The target is an (S)-ureidoglycine aminohydrolase cupin domain-containing protein from Lactuca.

Target sequence: MASLIISPPLISSSKRTKPEFKTSHSSTHGGGMIISMQRPLEEIYSIRVEKNVSKERLSELGVSKWSTWKTGKCNVPWDWHVDQLVYIEEGEVRVVPEGSERHMSFVAGDLVRYPKWFEADLWFNGYYQERYSFRAYGDD

Starting nanobody sequence: EVQLVESGGGQVETGGSLRLSCQASGSTSSINDMAWFRQRPGKEREFVATISRSGLDITYGSSVKGRFTISRDNAKSTVYLQMNSLKPEDTAVYYCYAVLSLGKSWGQGTQVTVSS

In silico complex, binder last:
Amino acid sequence: MASLIISPPLISSSKRTKPEFKTSHSSTHGGGMIISMQRPLEEIYSIRVEKNVSKERLSELGVSKWSTWKTGKCNVPWDWHVDQLVYIEEGEVRVVPEGSERHMSFVAGDLVRYPKWFEADLWFNGYYQERYSFRAYGDD
Amino acid sequence: EVQLVESGGGQVETGGSLRLSCQASGSTSSINDMAWFRQRPGKEREFVATISRSGLDITYGSSVKGRFTISRDNAKSTVYLQMNSLKPEDTAVYYCYAVLSLGKSWGQGTQVTVSS
């Protein structure tokens, strides 16, 4: 199960400095239509995503040994205190980073790595099931 | 609602060992993964170890791998941290952490002090 979004009560706050970018920026020029170049949220927030992950990849990661988490329709805020690797088995999560007006969407077949210190609102519009494992490498 | 209480902290010399325990109470059937974090003086809280409910998925922080061992006894709703080959850098408040079916819980912490 993913780390749930409910804020911890007493000693949850970590003092680690958040990544310095949480916003999208665009620039617009005169002299014609220029579509604003927005960086993908995954890039801004260092979210790694593999789409349509193969059975071989899942076996290599040992996903069958990971914990399972399930939910229905809900909205929960979350902050990560350790990297979390998530394989989505069913459903969709919409991830709205703290401070952003945009979202990322991840669906069944996706393998997602949420980094330590990431904060977001998670939105589930129906039944959702994932496998997850906490990962420490890359703490530095 | 789950309450976590750590014990087993104390003072020990470099090279020594300690065993931490964390007893959960309340709605313990809702507990999934359990973990240890620590906060060293002047540092951010950092991940130490986690263990899944089944015990089949265990992960360690790089600074403690090979020296610390996490284990759990689900019948007692307890997670343990065996800390061997302790170093002054391991001096910290150690916090128990539990992932629940809905939400998470933190303990109040136990002090570990490793003297030179």

All structures, and all effects of substitutions on binding, are computed rather than measured.

The first design has isoleucine in place of Lys104 in the binder's CDR3 (numbering is sequential along each chain), and it is predicted to bind more weakly than the starting nanobody, which remains the reference. The lysine lies against target Trp78, forms a salt bridge with target Asp79 and hydrogen-bonds to that aspartate's backbone. Isoleucine instead meets target Leu4, Ile5 and Ile6 in a shifted pose, apparently a poor exchange for the polar bonds.

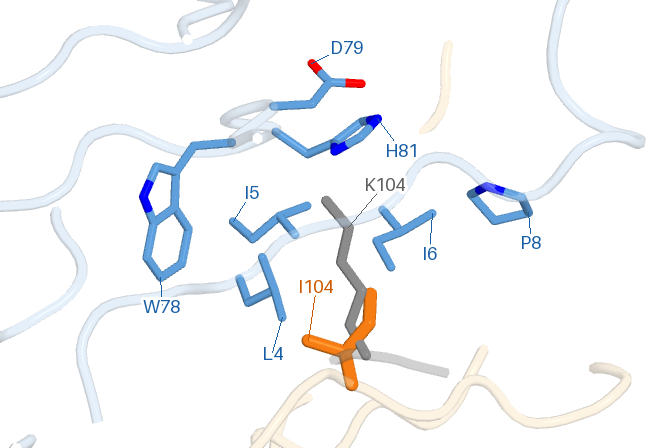
Isoleucine (orange) in place of Lys104 (gray), with target residues including Ile5, Trp78 and Asp79 in blue. Throughout, dashed lines are the polar contacts of just the one model drawn; only those that persist from model to model count as bonds in the text.

Valine in place of Leu102, also in CDR3, leaves computed binding about the same and is not kept. The leucine only grazes target Leu4, so there is probably little to lose when the smaller valine finds no lasting contact. The binder moves, and its own Lys65 gains a salt bridge to target Asp139.

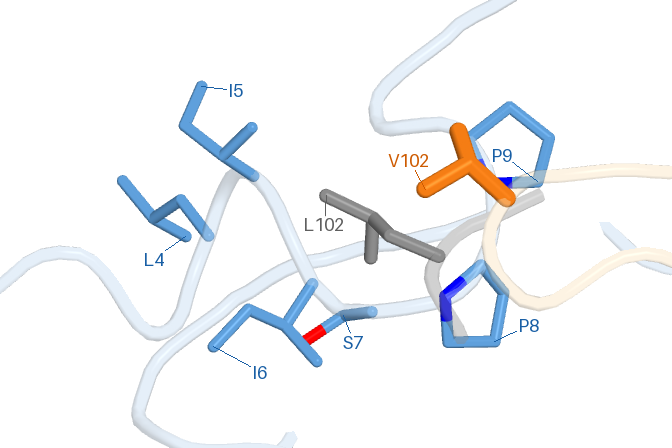
Valine in place of Leu102, with target residues Leu4 to Pro9.

With tyrosine in place of Ser52 in CDR2, computed binding goes down sharply. The serine just brushes target Ser67, and the tyrosine design cannot be placed reliably on the target. There may be too little room for a ring, although no dependable structure confirms this.

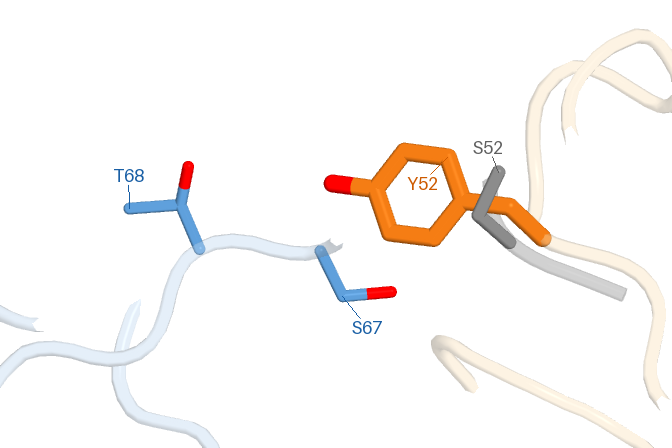
Tyrosine in place of Ser52, with target Ser67 and Thr68.

Phenylalanine in place of Leu102 is predicted to strengthen binding, and this design becomes the reference. Where leucine hardly reaches target Leu4, the ring rests against target Pro8, Pro9, Leu10 and Val76 in an adjusted pose. Taken with the valine result, this suggests that a large side chain can cover nonpolar surface that smaller ones miss.

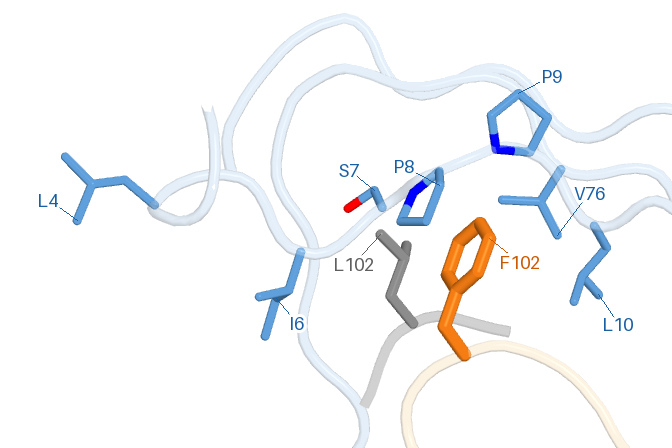
Phenylalanine in place of Leu102, with target Pro8, Pro9, Leu10 and Val76.

Glutamine in place of Lys104 is expected to hurt. It stays against target Trp78 and, like binder Trp106, picks up target Pro9, but the bonds to target Asp79 disappear. As the pose changes, binder Asp33 leaves target Phe134 and binder Phe102 leaves target Pro8. Since both a polar and a nonpolar neutral residue fall short, lysine's charge probably matters.

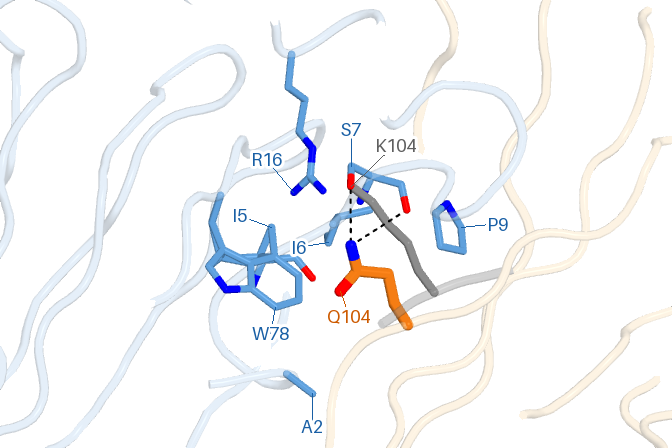
Glutamine in place of Lys104, with target Pro9 and Trp78.

Isoleucine in place of Asp57 in CDR2 is computed to be strongly unfavorable. The aspartate sits against target Trp66 and hydrogen-bonds to target Ser133. An isoleucine side chain cannot make that bond, which may be part of why no trustworthy pose emerges.

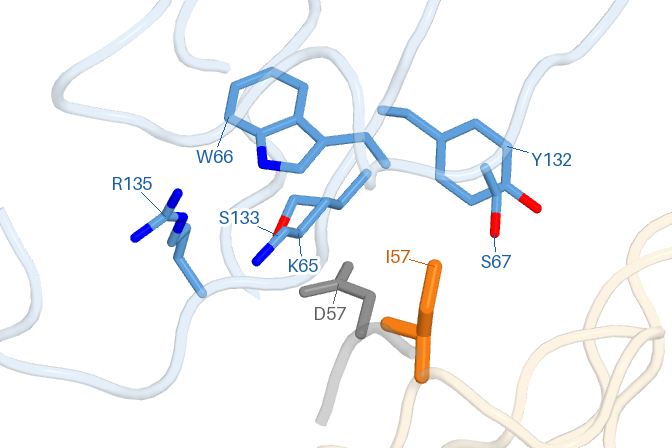
Isoleucine in place of Asp57, with target Trp66, Ser133 and Arg135.

A design with valine in place of Thr50 in CDR2 is predicted to bind more weakly. The two residues are similar in shape and both contact target Phe134, but the binder shifts and its Phe102 loses target Pro8. Threonine's hydroxyl may help position the binder; the local contacts do not explain the difference.

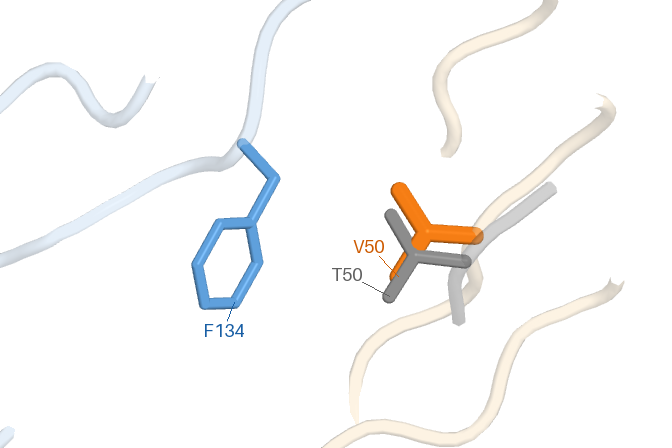
Valine in place of Thr50, beside target Phe134.

Tryptophan in place of Asp57 is expected to hurt greatly. The aspartate's contacts with target Trp66 and Ser133 give way to a complex too uncertain to interpret. The bulky indole plausibly does not fit a site occupied by a short polar group.

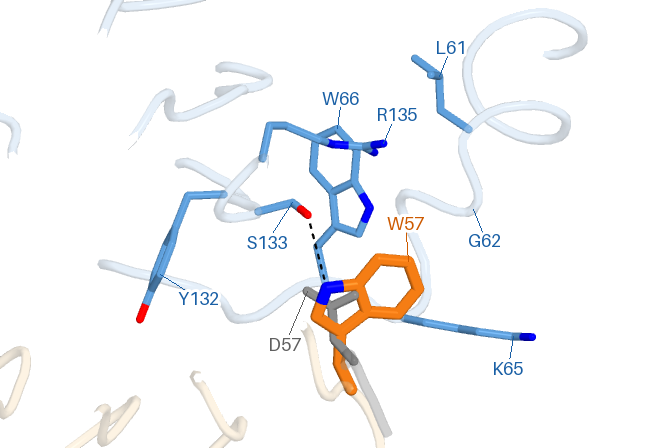
Tryptophan in place of Asp57, with target Lys65, Trp66 and Ser133.

Computed binding goes down with isoleucine in place of Leu56 in CDR2. Either isomer leans on target Lys65, although the pose changes. Branching nearer the backbone might disturb the loop, but the contacts offer no clear cause.

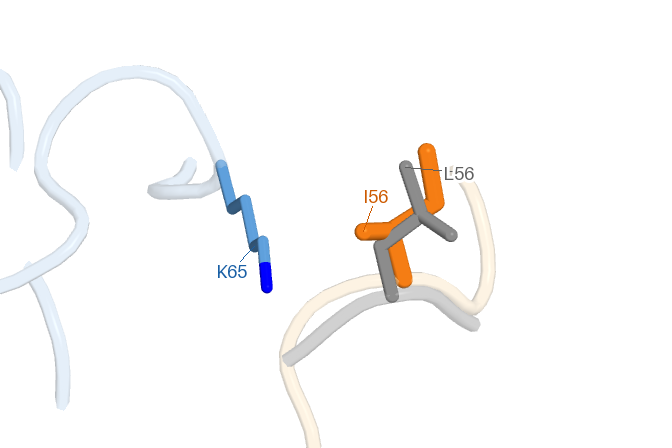
Isoleucine in place of Leu56, beside target Lys65.

Tyrosine in place of Ser52, now in the reference carrying Phe102, is predicted to weaken binding severely. Serine lightly touches target Lys65 and Ser67, whereas tyrosine again yields no credible arrangement. The same result in two backgrounds suggests that a residue with little contact may still need to be small.

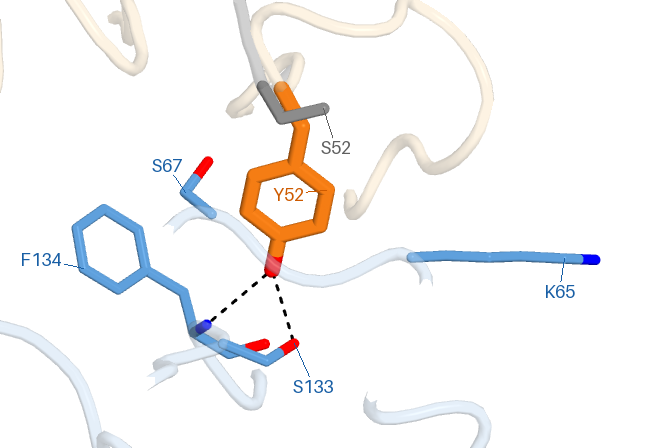
Tyrosine in place of Ser52, with target Lys65, Ser67, Ser133 and Phe134.

Glutamine in place of Asp57 sends computed binding far down. It lies against target Lys65 and Trp66 but, despite being polar, does not keep the hydrogen bond to target Ser133. The binder also moves, separating its Leu56 from target Lys65 and its Phe102 from target Pro8. Either the added length or the lost charge could be responsible.

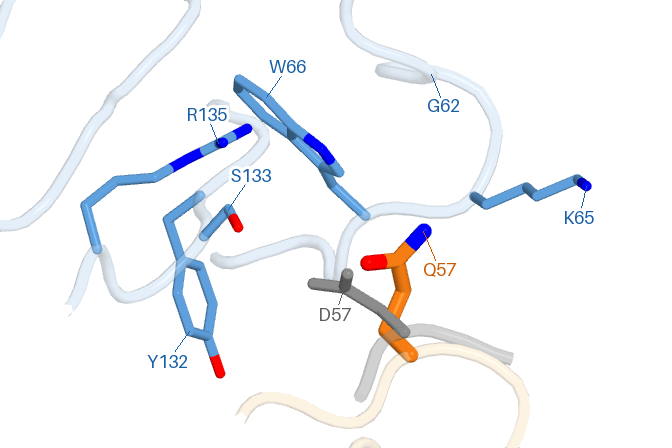
Glutamine in place of Asp57, with target Lys65, Trp66 and Ser133.

Glutamate in place of Asp57 is computed to be highly unfavorable. The contacts do not account for this, since glutamate stays against target Trp66, keeps the bond to target Ser133 and adds a salt bridge to target Arg135. Charge alone is evidently insufficient, and all the substitutions here are consistent with a need for aspartate's short carboxylate side chain.

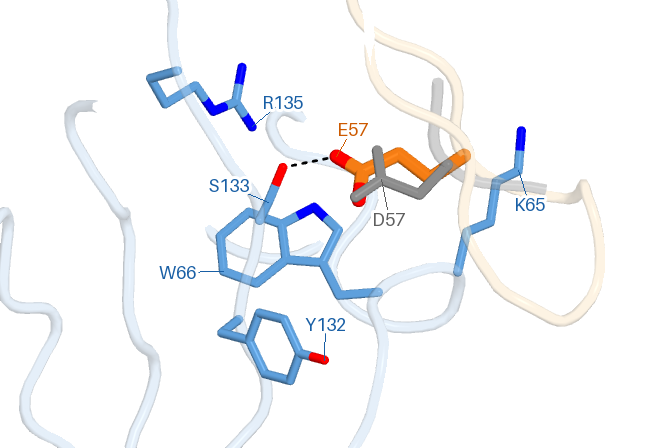
Glutamate in place of Asp57, with target Trp66, Ser133 and Arg135.

With serine in place of Gly103 in CDR3, the design is predicted to bind more tightly and becomes the reference, retaining Phe102. Glycine skims target Leu10 and Trp78, and serine skims only Trp78, but neighboring binder Phe102 gains contact with target Trp69. The benefit may therefore be indirect, with the less flexible serine holding the loop in a shape that presents the ring well.

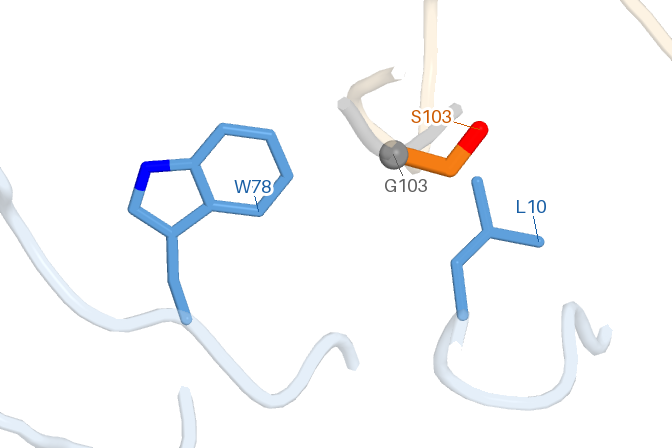
Serine in place of Gly103, with target Leu10 and Trp78.

Aspartate in place of Leu56 is computed to be roughly neutral, so the reference stands. Like leucine, it rests against target Lys65, with no salt bridge despite the opposite charges. The pose shifts, and binder Glu44 parts from target Trp117. Position 56 thus seems not to require a hydrophobic residue, though the isoleucine result suggests that shape matters.

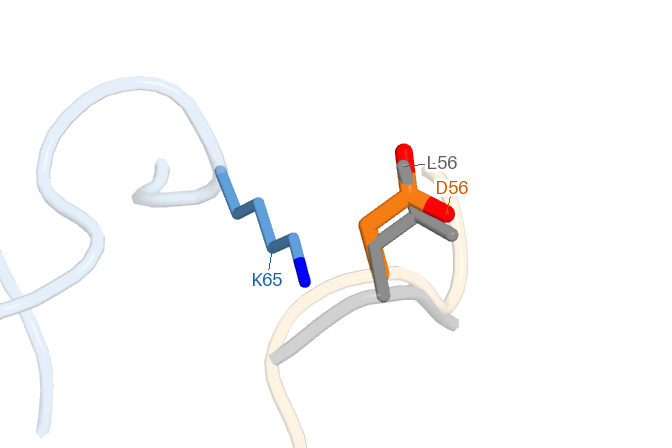
Aspartate in place of Leu56, beside target Lys65.

Glutamate in place of Asp33 in CDR1 is predicted to weaken binding. The aspartate hydrogen-bonds to target Ser67 and Tyr132 while lying against target Tyr132 and Phe134. Glutamate preserves all of this except the bond to Tyr132, and binder Leu56 slips off target Lys65 as the pose moves. The extra methylene probably carries the carboxylate too far to serve both partners.

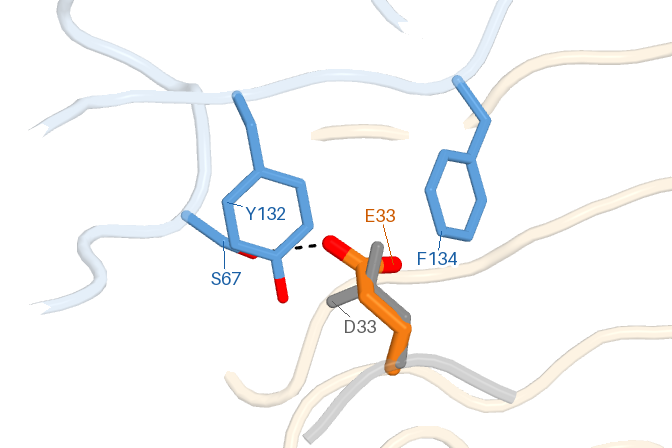
Glutamate in place of Asp33, with target Ser67, Tyr132 and Phe134.

With serine in place of Asp33, computed binding goes down steeply. Serine holds none of the aspartate's contacts with target Ser67, Tyr132 and Phe134, presumably because it is too short and lacks the carboxylate. In the altered pose, binder Val99 gains target Trp78 while binder Glu44 loses target Trp117.

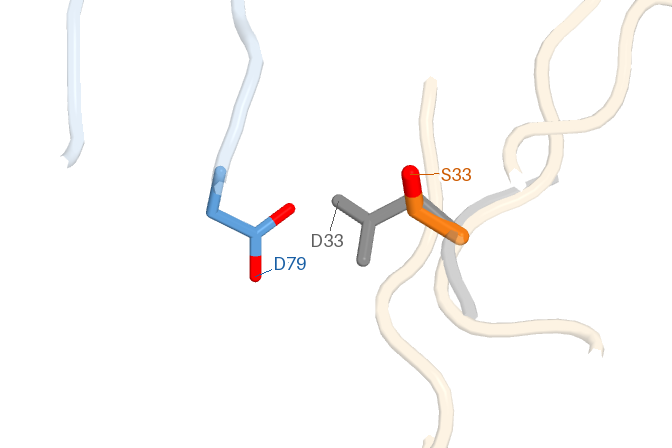
Serine in place of Asp33, with the old binder laid onto the new pose and target Asp79 drawn.

The best design overall carries phenylalanine in place of Leu102 and serine in place of Gly103. It is predicted to bind far more tightly than the starting nanobody, and its interface is modelled with confidence.

Final sequence: EVQLVESGGGQVETGGSLRLSCQASGSTSSINDMAWFRQRPGKEREFVATISRSGLDITYGSSVKGRFTISRDNAKSTVYLQMNSLKPEDTAVYYCYAVLSFSKSWGQGTQVTVSS

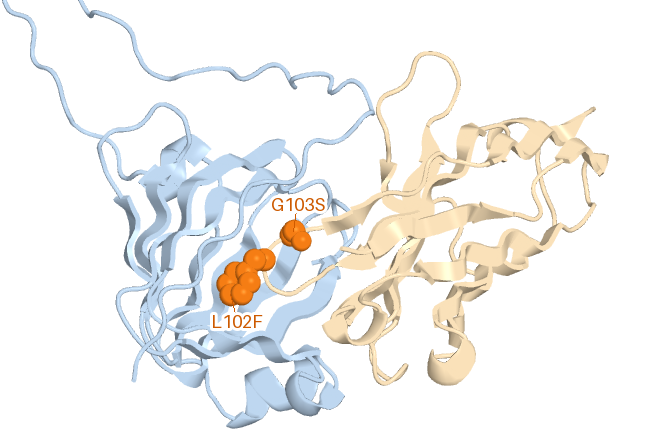
The whole final complex, with the target pale blue, the binder pale orange and the side chains of binder Phe102 and Ser103 as orange spheres.

Against this target, the predictions favor a binder with closely fitted polar anchors: aspartate at 33 for target Ser67 and Tyr132, aspartate at 57 for target Trp66 and Ser133, and lysine at 104 for target Trp78 and Asp79. They also favor phenylalanine at 102, which finally lies against target Trp69, Thr71 and Val76, with serine beside it at 103. Binder Thr50, Thr59 and Val99 gather around target Phe134, and framework residues Phe37, Phe47 and Trp106 cover target His81 and Val82, although of these only Thr50 is varied.

Position 56 accepts leucine or aspartate, while isoleucine is disfavored. The predictions also argue against a bulky ring at 52, valine at 50, a neutral residue at 104, and replacing either anchoring aspartate, even with glutamate.